Side-chain chemistry of a minibinder for an Erysiphaceae SET domain-containing protein

The site on this SET domain-containing protein from Erysiphaceae is an exposed strand edge surrounded by charged and polar side chains. Water already satisfies many of these groups, so a binder must repay the cost of displacing it. The candidate is a 63-residue minibinder.

Target sequence: MEPVEAVAIVKSMAIVLKPSYADVVRGTLNRISELHQSPIKAVQSSPGFILFDNDIFEVRKTLHKGFGAFATRDIDEGAIILTEKPLMKAENMTIYYEFEKLSYQQRQEYCNLAFWEKLGPAPIAIFKTNRFEITRAIGGIFPKSSRFNHSCHPYATCTYTYEEVEDTLIVTAIKKIMKGDEITISYTNTPSTLPENYGFECDCPNCATTTTNNYNFRNFEKKDR

Starting binder sequence: MSRIERIVRAKRILRKVLGRDPEEIADSVEIDEDGYVVFRIEGKEFHYNPERNSLFVRPASEP

However plausible they seem, all structures and binding effects here are computed rather than measured.

The binder's fourth strand pairs with the target strand around Y162, while its first helix lies near target H153 and I174. Residues numbered up to 63 are the binder's throughout, and higher numbers are the target's. Each mutant is made from and compared with the baseline, the best design so far.

1. Problem: S54, in the fourth strand, hydrogen-bonds to target E133 and rests against E133 and Y160. Say whether S54N is predicted to hurt or help binding. Solution: Neither, and the baseline stays. Asparagine keeps the E133 contacts and hydrogen-bonds to Y160 instead of packing against it, while binder Y36 loses its packing with E133. The gains and losses may simply cancel.

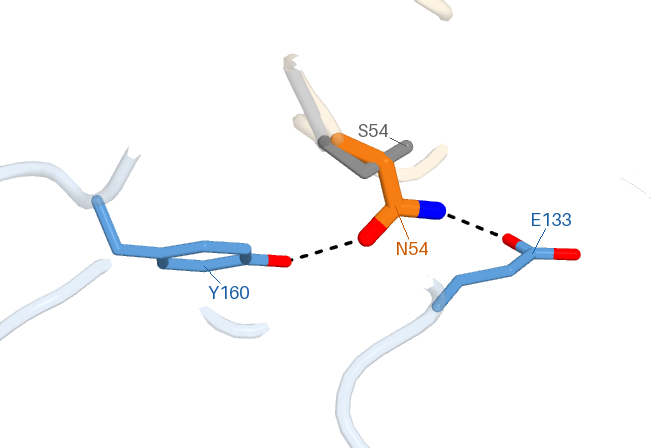
S54N beside target E133 and Y160, with the old side chain gray, the new one orange and target residues blue. These views use one predicted model apiece and draw its polar contacts as dashes; some don't hold up in repeat predictions, and the text doesn't count them.

2. Problem: Y36, in the second strand, hydrogen-bonds to target E133 and lies against E133 and R136. In plain terms, does Y36D help or harm predicted binding? Solution: It harms it greatly. The mutant has no reliable modelled pose, so its contacts are unknown. Aspartate probably fails because it removes the ring and its far-reaching hydroxyl, and it may also repel E133.

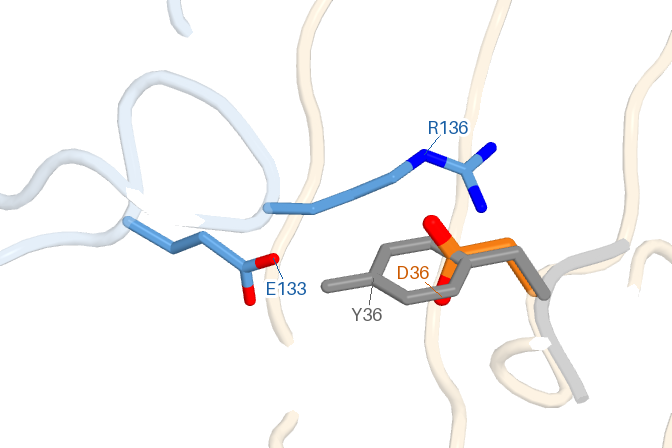
Y36D laid onto the baseline's pose, with target E133 and R136.

3. Problem: D32, in the first strand, forms a salt bridge with target R136. What does D32K do to predicted affinity? Solution: It lowers it sharply, and the binder cannot be placed with confidence. Reversing the charge presumably turns attraction to R136 into repulsion, which the nearby binder D34 cannot offset.

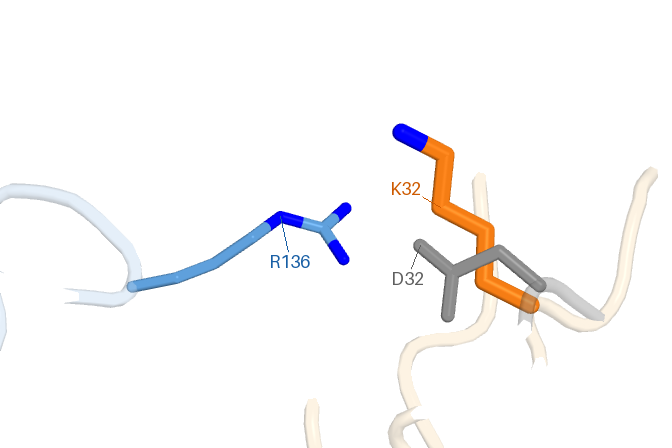
D32K laid onto the baseline's pose, with target R136.

4. Problem: R52, in the loop before the fourth strand, sits close to the likewise positive target R131. Does R52P favour or disfavour modelled binding? Solution: It disfavours it. Proline only grazes target E133, Y160, S186 and Y187. Binder E51 trades its backbone hydrogen bonds to T188 and N189 for side-chain ones, and F56 leaves R136. Proline's constrained backbone may distort the loop enough to outweigh any relief from repulsion.

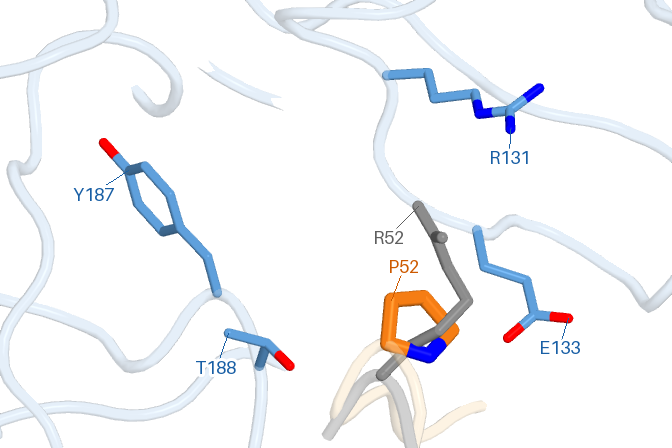
R52P with target R131, E133, Y187 and T188.

5. Problem: V57, in the fourth strand, pairs its backbone with those of target Y162 and E164. A basic question: what does V57L do to expected affinity? Solution: It reduces it. Leucine keeps the pairing and touches E163, while binder N49 gains a hydrogen bond to E133 and N53 meets T188. These contacts do not explain the loss, though β-branched valine may hold the strand's shape better.

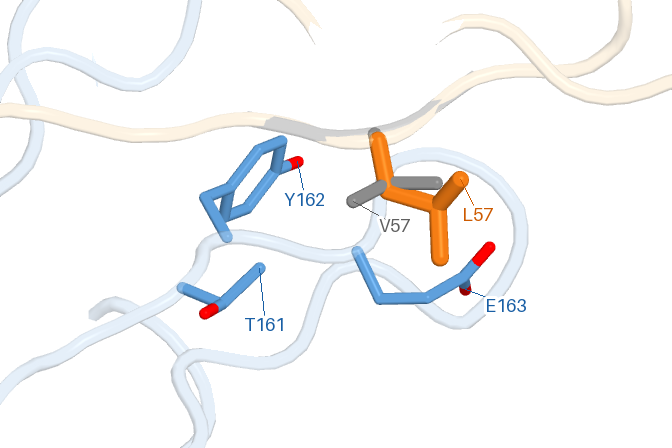
V57L with target T161, Y162 and E163.

6. Problem: S54 sits against target E133 and Y160, hydrogen-bonding to the former. Say whether S54Y should hurt or help binding in the model. Solution: It hurts badly, leaving no trustworthy pose. Since asparagine is tolerated here, the likely trouble is size: a tyrosine ring may not fit beside these target residues.

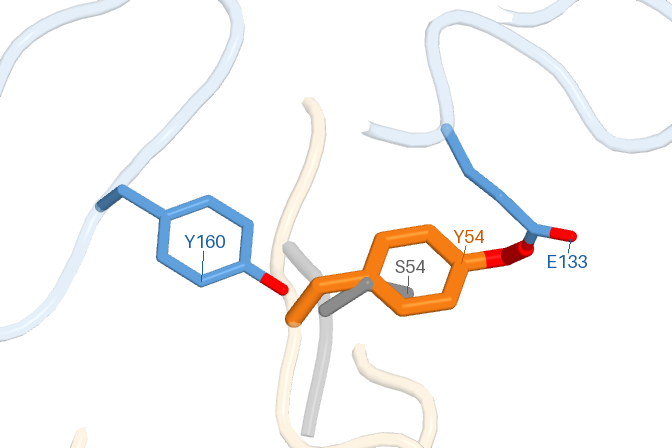
S54Y with target E133 and Y160.

7. Problem: V57 makes backbone hydrogen bonds to target Y162 and E164, on either side of the acidic E163. State plainly whether V57K helps or harms predicted binding. Solution: It harms it. Lysine preserves the pairing and lies against E163 without forming a salt bridge, and binder N49 gains a hydrogen bond to E133. As with leucine, losing valine's preference for strands is a plausible cost.

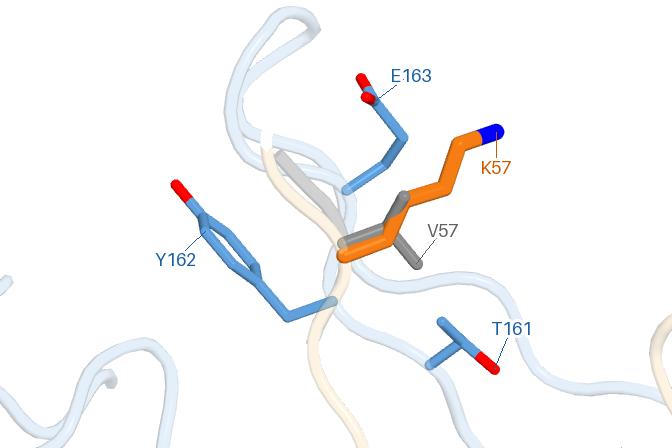
V57K with target T161, Y162 and E163.

8. Problem: Y36 leans on target E133 and R136 and hydrogen-bonds to E133. What does Y36L do to computed affinity? Solution: It lowers it steeply, and no dependable pose emerges. Leucine adds no charge, so repulsion cannot explain both replacements tried here. The position seems to need tyrosine's ring, its hydroxyl or both.

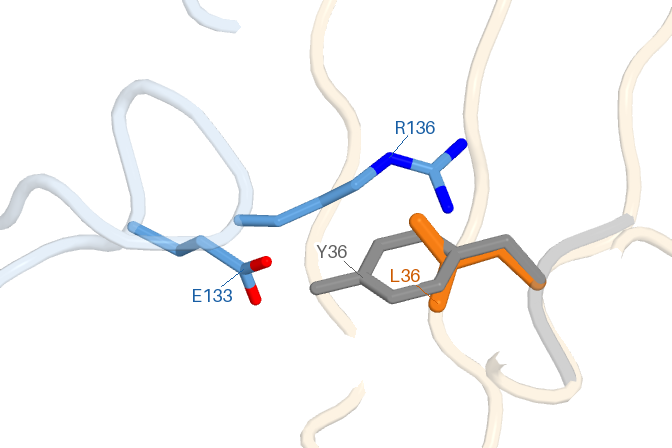
Y36L laid onto the baseline's pose, with target E133 and R136.

9. Problem: V17, in the first helix, only brushes target T159 and T161. Does V17N favour or disfavour predicted binding? Solution: It strongly disfavours it. Asparagine gains a hydrogen bond to T161, but binder E51 loses its backbone pairing with N189, and S54 comes away from Y160. A polar group here may cost more to strip of water than its new bond repays, or it may unsettle the helix.

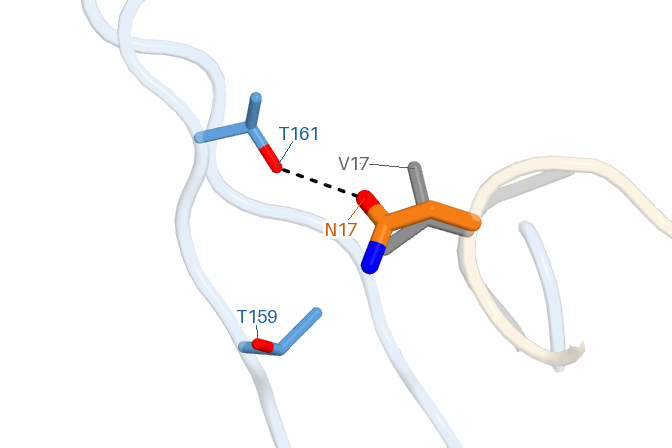
V17N with target T159 and T161.

10. Problem: R12, in the first helix, lies against target H153 and hydrogen-bonds to it. Put simply, what does R12E do to predicted affinity? Solution: It raises it, and R12E enters the baseline. Glutamate scarcely reaches H153, but binder R9 takes over the packing and hydrogen bond, and M1 meets N189. Meanwhile E51 loses its backbone pairing with N189, and S54 its packing with E133. Glutamate may ease repulsion within this arginine-rich helix while letting R9 serve H153.

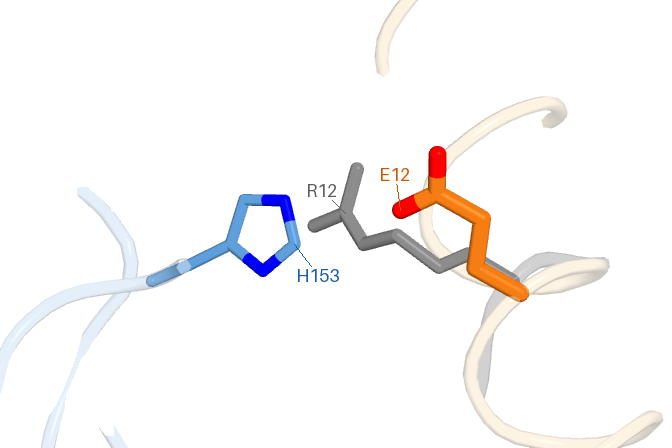
R12E with target H153.

11. Problem: I13, in the first helix, makes only glancing contact with target T159. Say whether I13Y is expected to hurt or help binding. Solution: It hurts severely. Tyrosine hydrogen-bonds to T159 and the backbone of Y160, and the binder's N53 backbone also bonds to Y160. Binder K16 replaces R9 at H153, and M1 leaves N189. The bulky ring probably shifts the helix out of a better position.

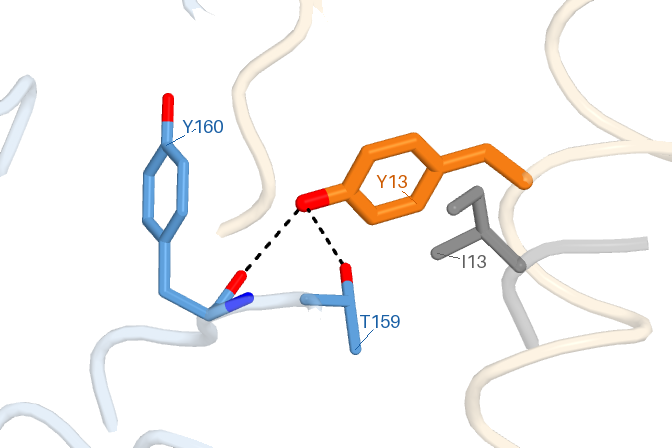
I13Y with target T159 and Y160.

12. Problem: In the present baseline, V57 pairs with target Y162 and E164 and also rests on E163. Plainly, does V57D help or harm modelled binding? Solution: It harms it. Aspartate keeps the Y162 pairing, but a side-chain hydrogen bond to the E164 backbone replaces the pairing there, and its charge sits against E163. Binder R9 loses a hydrogen bond to N189, and F56 leaves R136. Repulsion may contribute, but neutral, positive and negative replacements all do worse, which suggests that valine's shape matters.

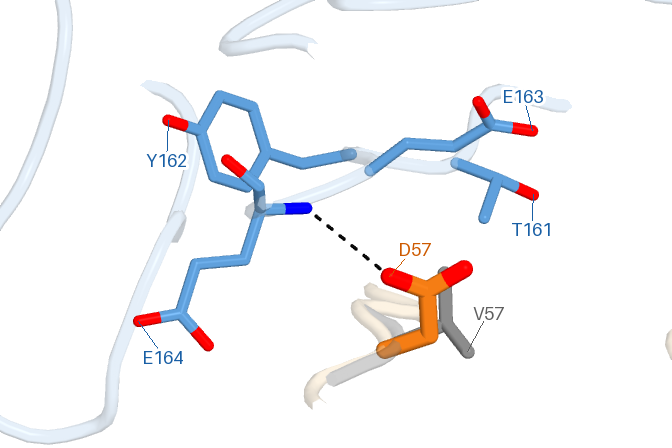
V57D with target T161, Y162, E163 and E164.

13. Problem: P50, in the loop before the fourth strand, hydrogen-bonds through its backbone to target N189. What does P50R do to expected affinity? Solution: It lowers it. Arginine keeps that bond and lies against N189, and binder S54 regains its packing with E133. However, M1's packing and R9's hydrogen bond with N189 disappear, as does N53's contact with T188. Proline's rigidity probably helps set this loop's shape.

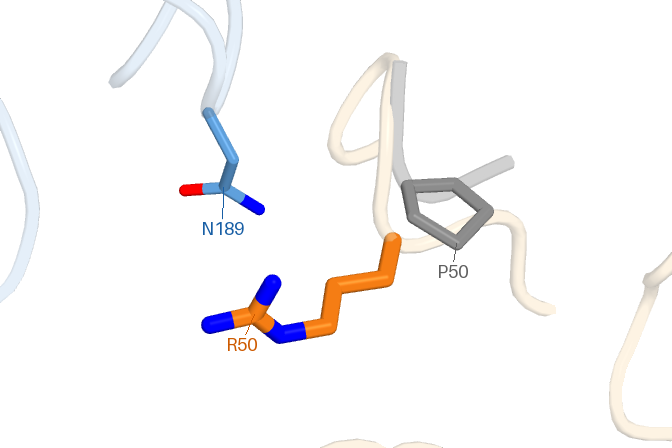
P50R with target N189.

14. Problem: With R12E in place, Y36 still hydrogen-bonds to target E133 and lies against E133 and R136. Does Y36D favour or disfavour predicted binding on this baseline? Solution: It disfavours it heavily, again with no credible pose. The improvement in the helix apparently cannot make up for the missing tyrosine.

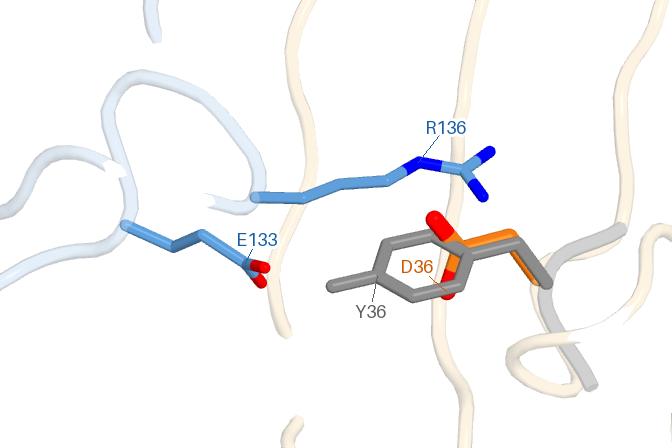
Y36D laid onto the pose of the R12E baseline, with target E133 and R136.

15. Problem: K16, in the first helix, forms a salt bridge with target E77 and rests against E77 and I174. In simple terms, what does K16F do to computed affinity? Solution: It reduces it. Phenylalanine touches the same residues but cannot form the salt bridge. The backbones of binder R52 and N53 gain hydrogen bonds to Y160, and N53 meets N189, without making up the loss. Lysine probably suits this mixed surface because it offers both a hydrocarbon stem and a charged tip.

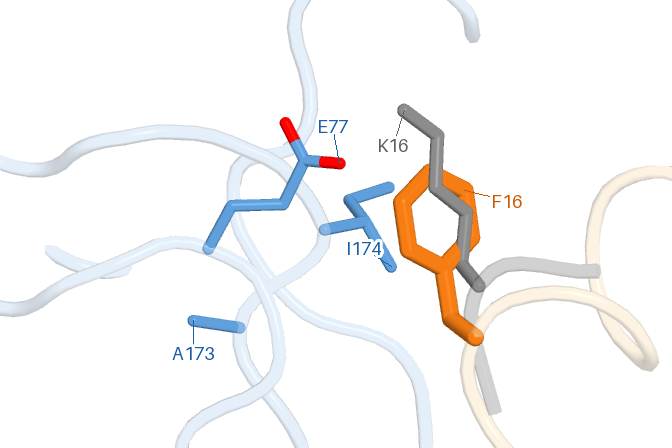
K16F with target E77, A173 and I174.

16. Problem: N53, at the start of the fourth strand, hydrogen-bonds to the backbone of target S186 and contacts S186 and T188. Say whether N53D is predicted to hurt or help binding. Solution: It hurts greatly. Aspartate hydrogen-bonds to H153 and S186 and nestles against S186, T188 and N189, while binder R9 loses H153 and M1 loses N189. Its side chain cannot donate a hydrogen bond to a backbone carbonyl as asparagine's can, and partly burying its charge may be costly.

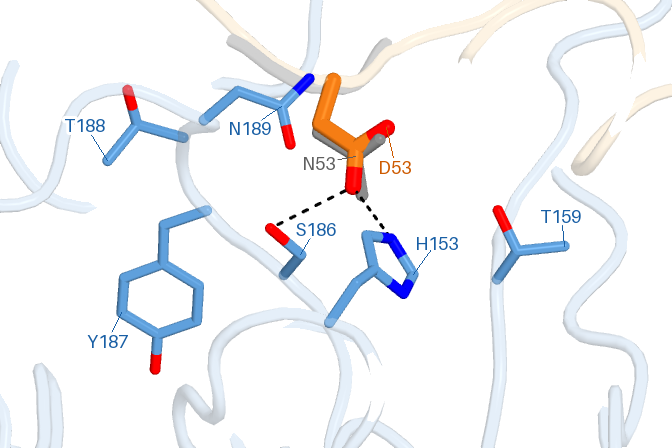
N53D with target H153, T159, S186, Y187, T188 and N189.

17. Problem: L55, in the fourth strand, rests on target T161 and pairs with the backbone of Y162. State plainly whether L55I helps or harms predicted binding. Solution: It helps, and L55I joins the baseline. Isoleucine keeps those contacts and extends the pairing to Y160. Binder E51 regains its pairing with N189 and bonds to T188 by side chain instead of backbone, and the N53 backbone bonds to T159. β-branching probably steadies the strand. Binder Y48 loses a hydrogen bond to N189 and K16 its salt bridge with E77, so that bridge appears dispensable here.

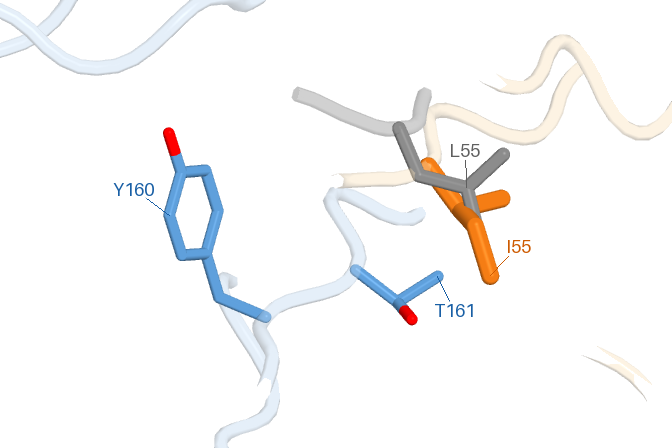
L55I with target Y160 and T161.

18. Problem: E23 lies in a binder loop with no lasting target contact. What does E23D do to predicted affinity? Solution: Nothing meaningful, and the baseline is kept. Aspartate also stays clear of the target, although binder I13 gains contact with I174 and R9 loses its hydrogen bond to H153. Shortening a side chain outside the interface while keeping its charge probably changes little.

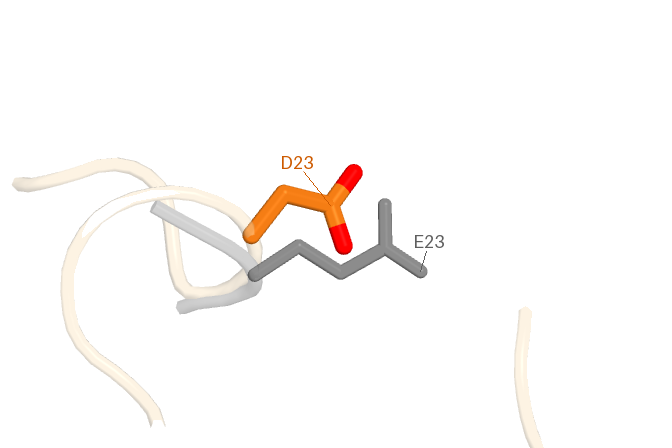
E23D, with the baseline binder laid onto the mutant's pose and no target residue near enough to draw.

The best design carries R12E/L55I. It is predicted to bind far better than the starting design, and its interface is modelled with confidence.

Final binder sequence: MSRIERIVRAKEILRKVLGRDPEEIADSVEIDEDGYVVFRIEGKEFHYNPERNSIFVRPASEP

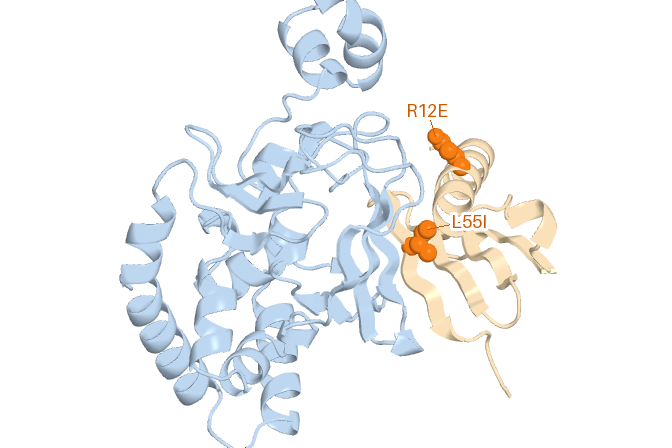
The whole final complex, with the target pale blue, the binder pale orange and the R12E/L55I side chains as orange spheres.

The predictions favour a binder that pairs a strand with target Y160, Y162 and E164, using β-branched hydrophobic residues at binder positions 55 and 57. Beside that strand, they favour tyrosine at 36 against target E133 and R136, an acid at 32 for R136, a neutral amide at 53 and a small polar residue at 54. In the preceding loop, proline suits position 50 but not 52. In the helix, they favour glutamate over arginine at 12, with R9 serving target H153, along with compact hydrophobic residues at 13 and 17 and lysine at 16 near target E77 and I174.

They disfavour aromatic rings at 13, 16 and 54, a positive charge at 32, aspartate at 36, 53 or 57, and leucine in place of Y36 or V57. A new hydrogen bond is no guarantee on this target: V17N, I13Y and N53D each form new ones, yet all are predicted to bind far worse.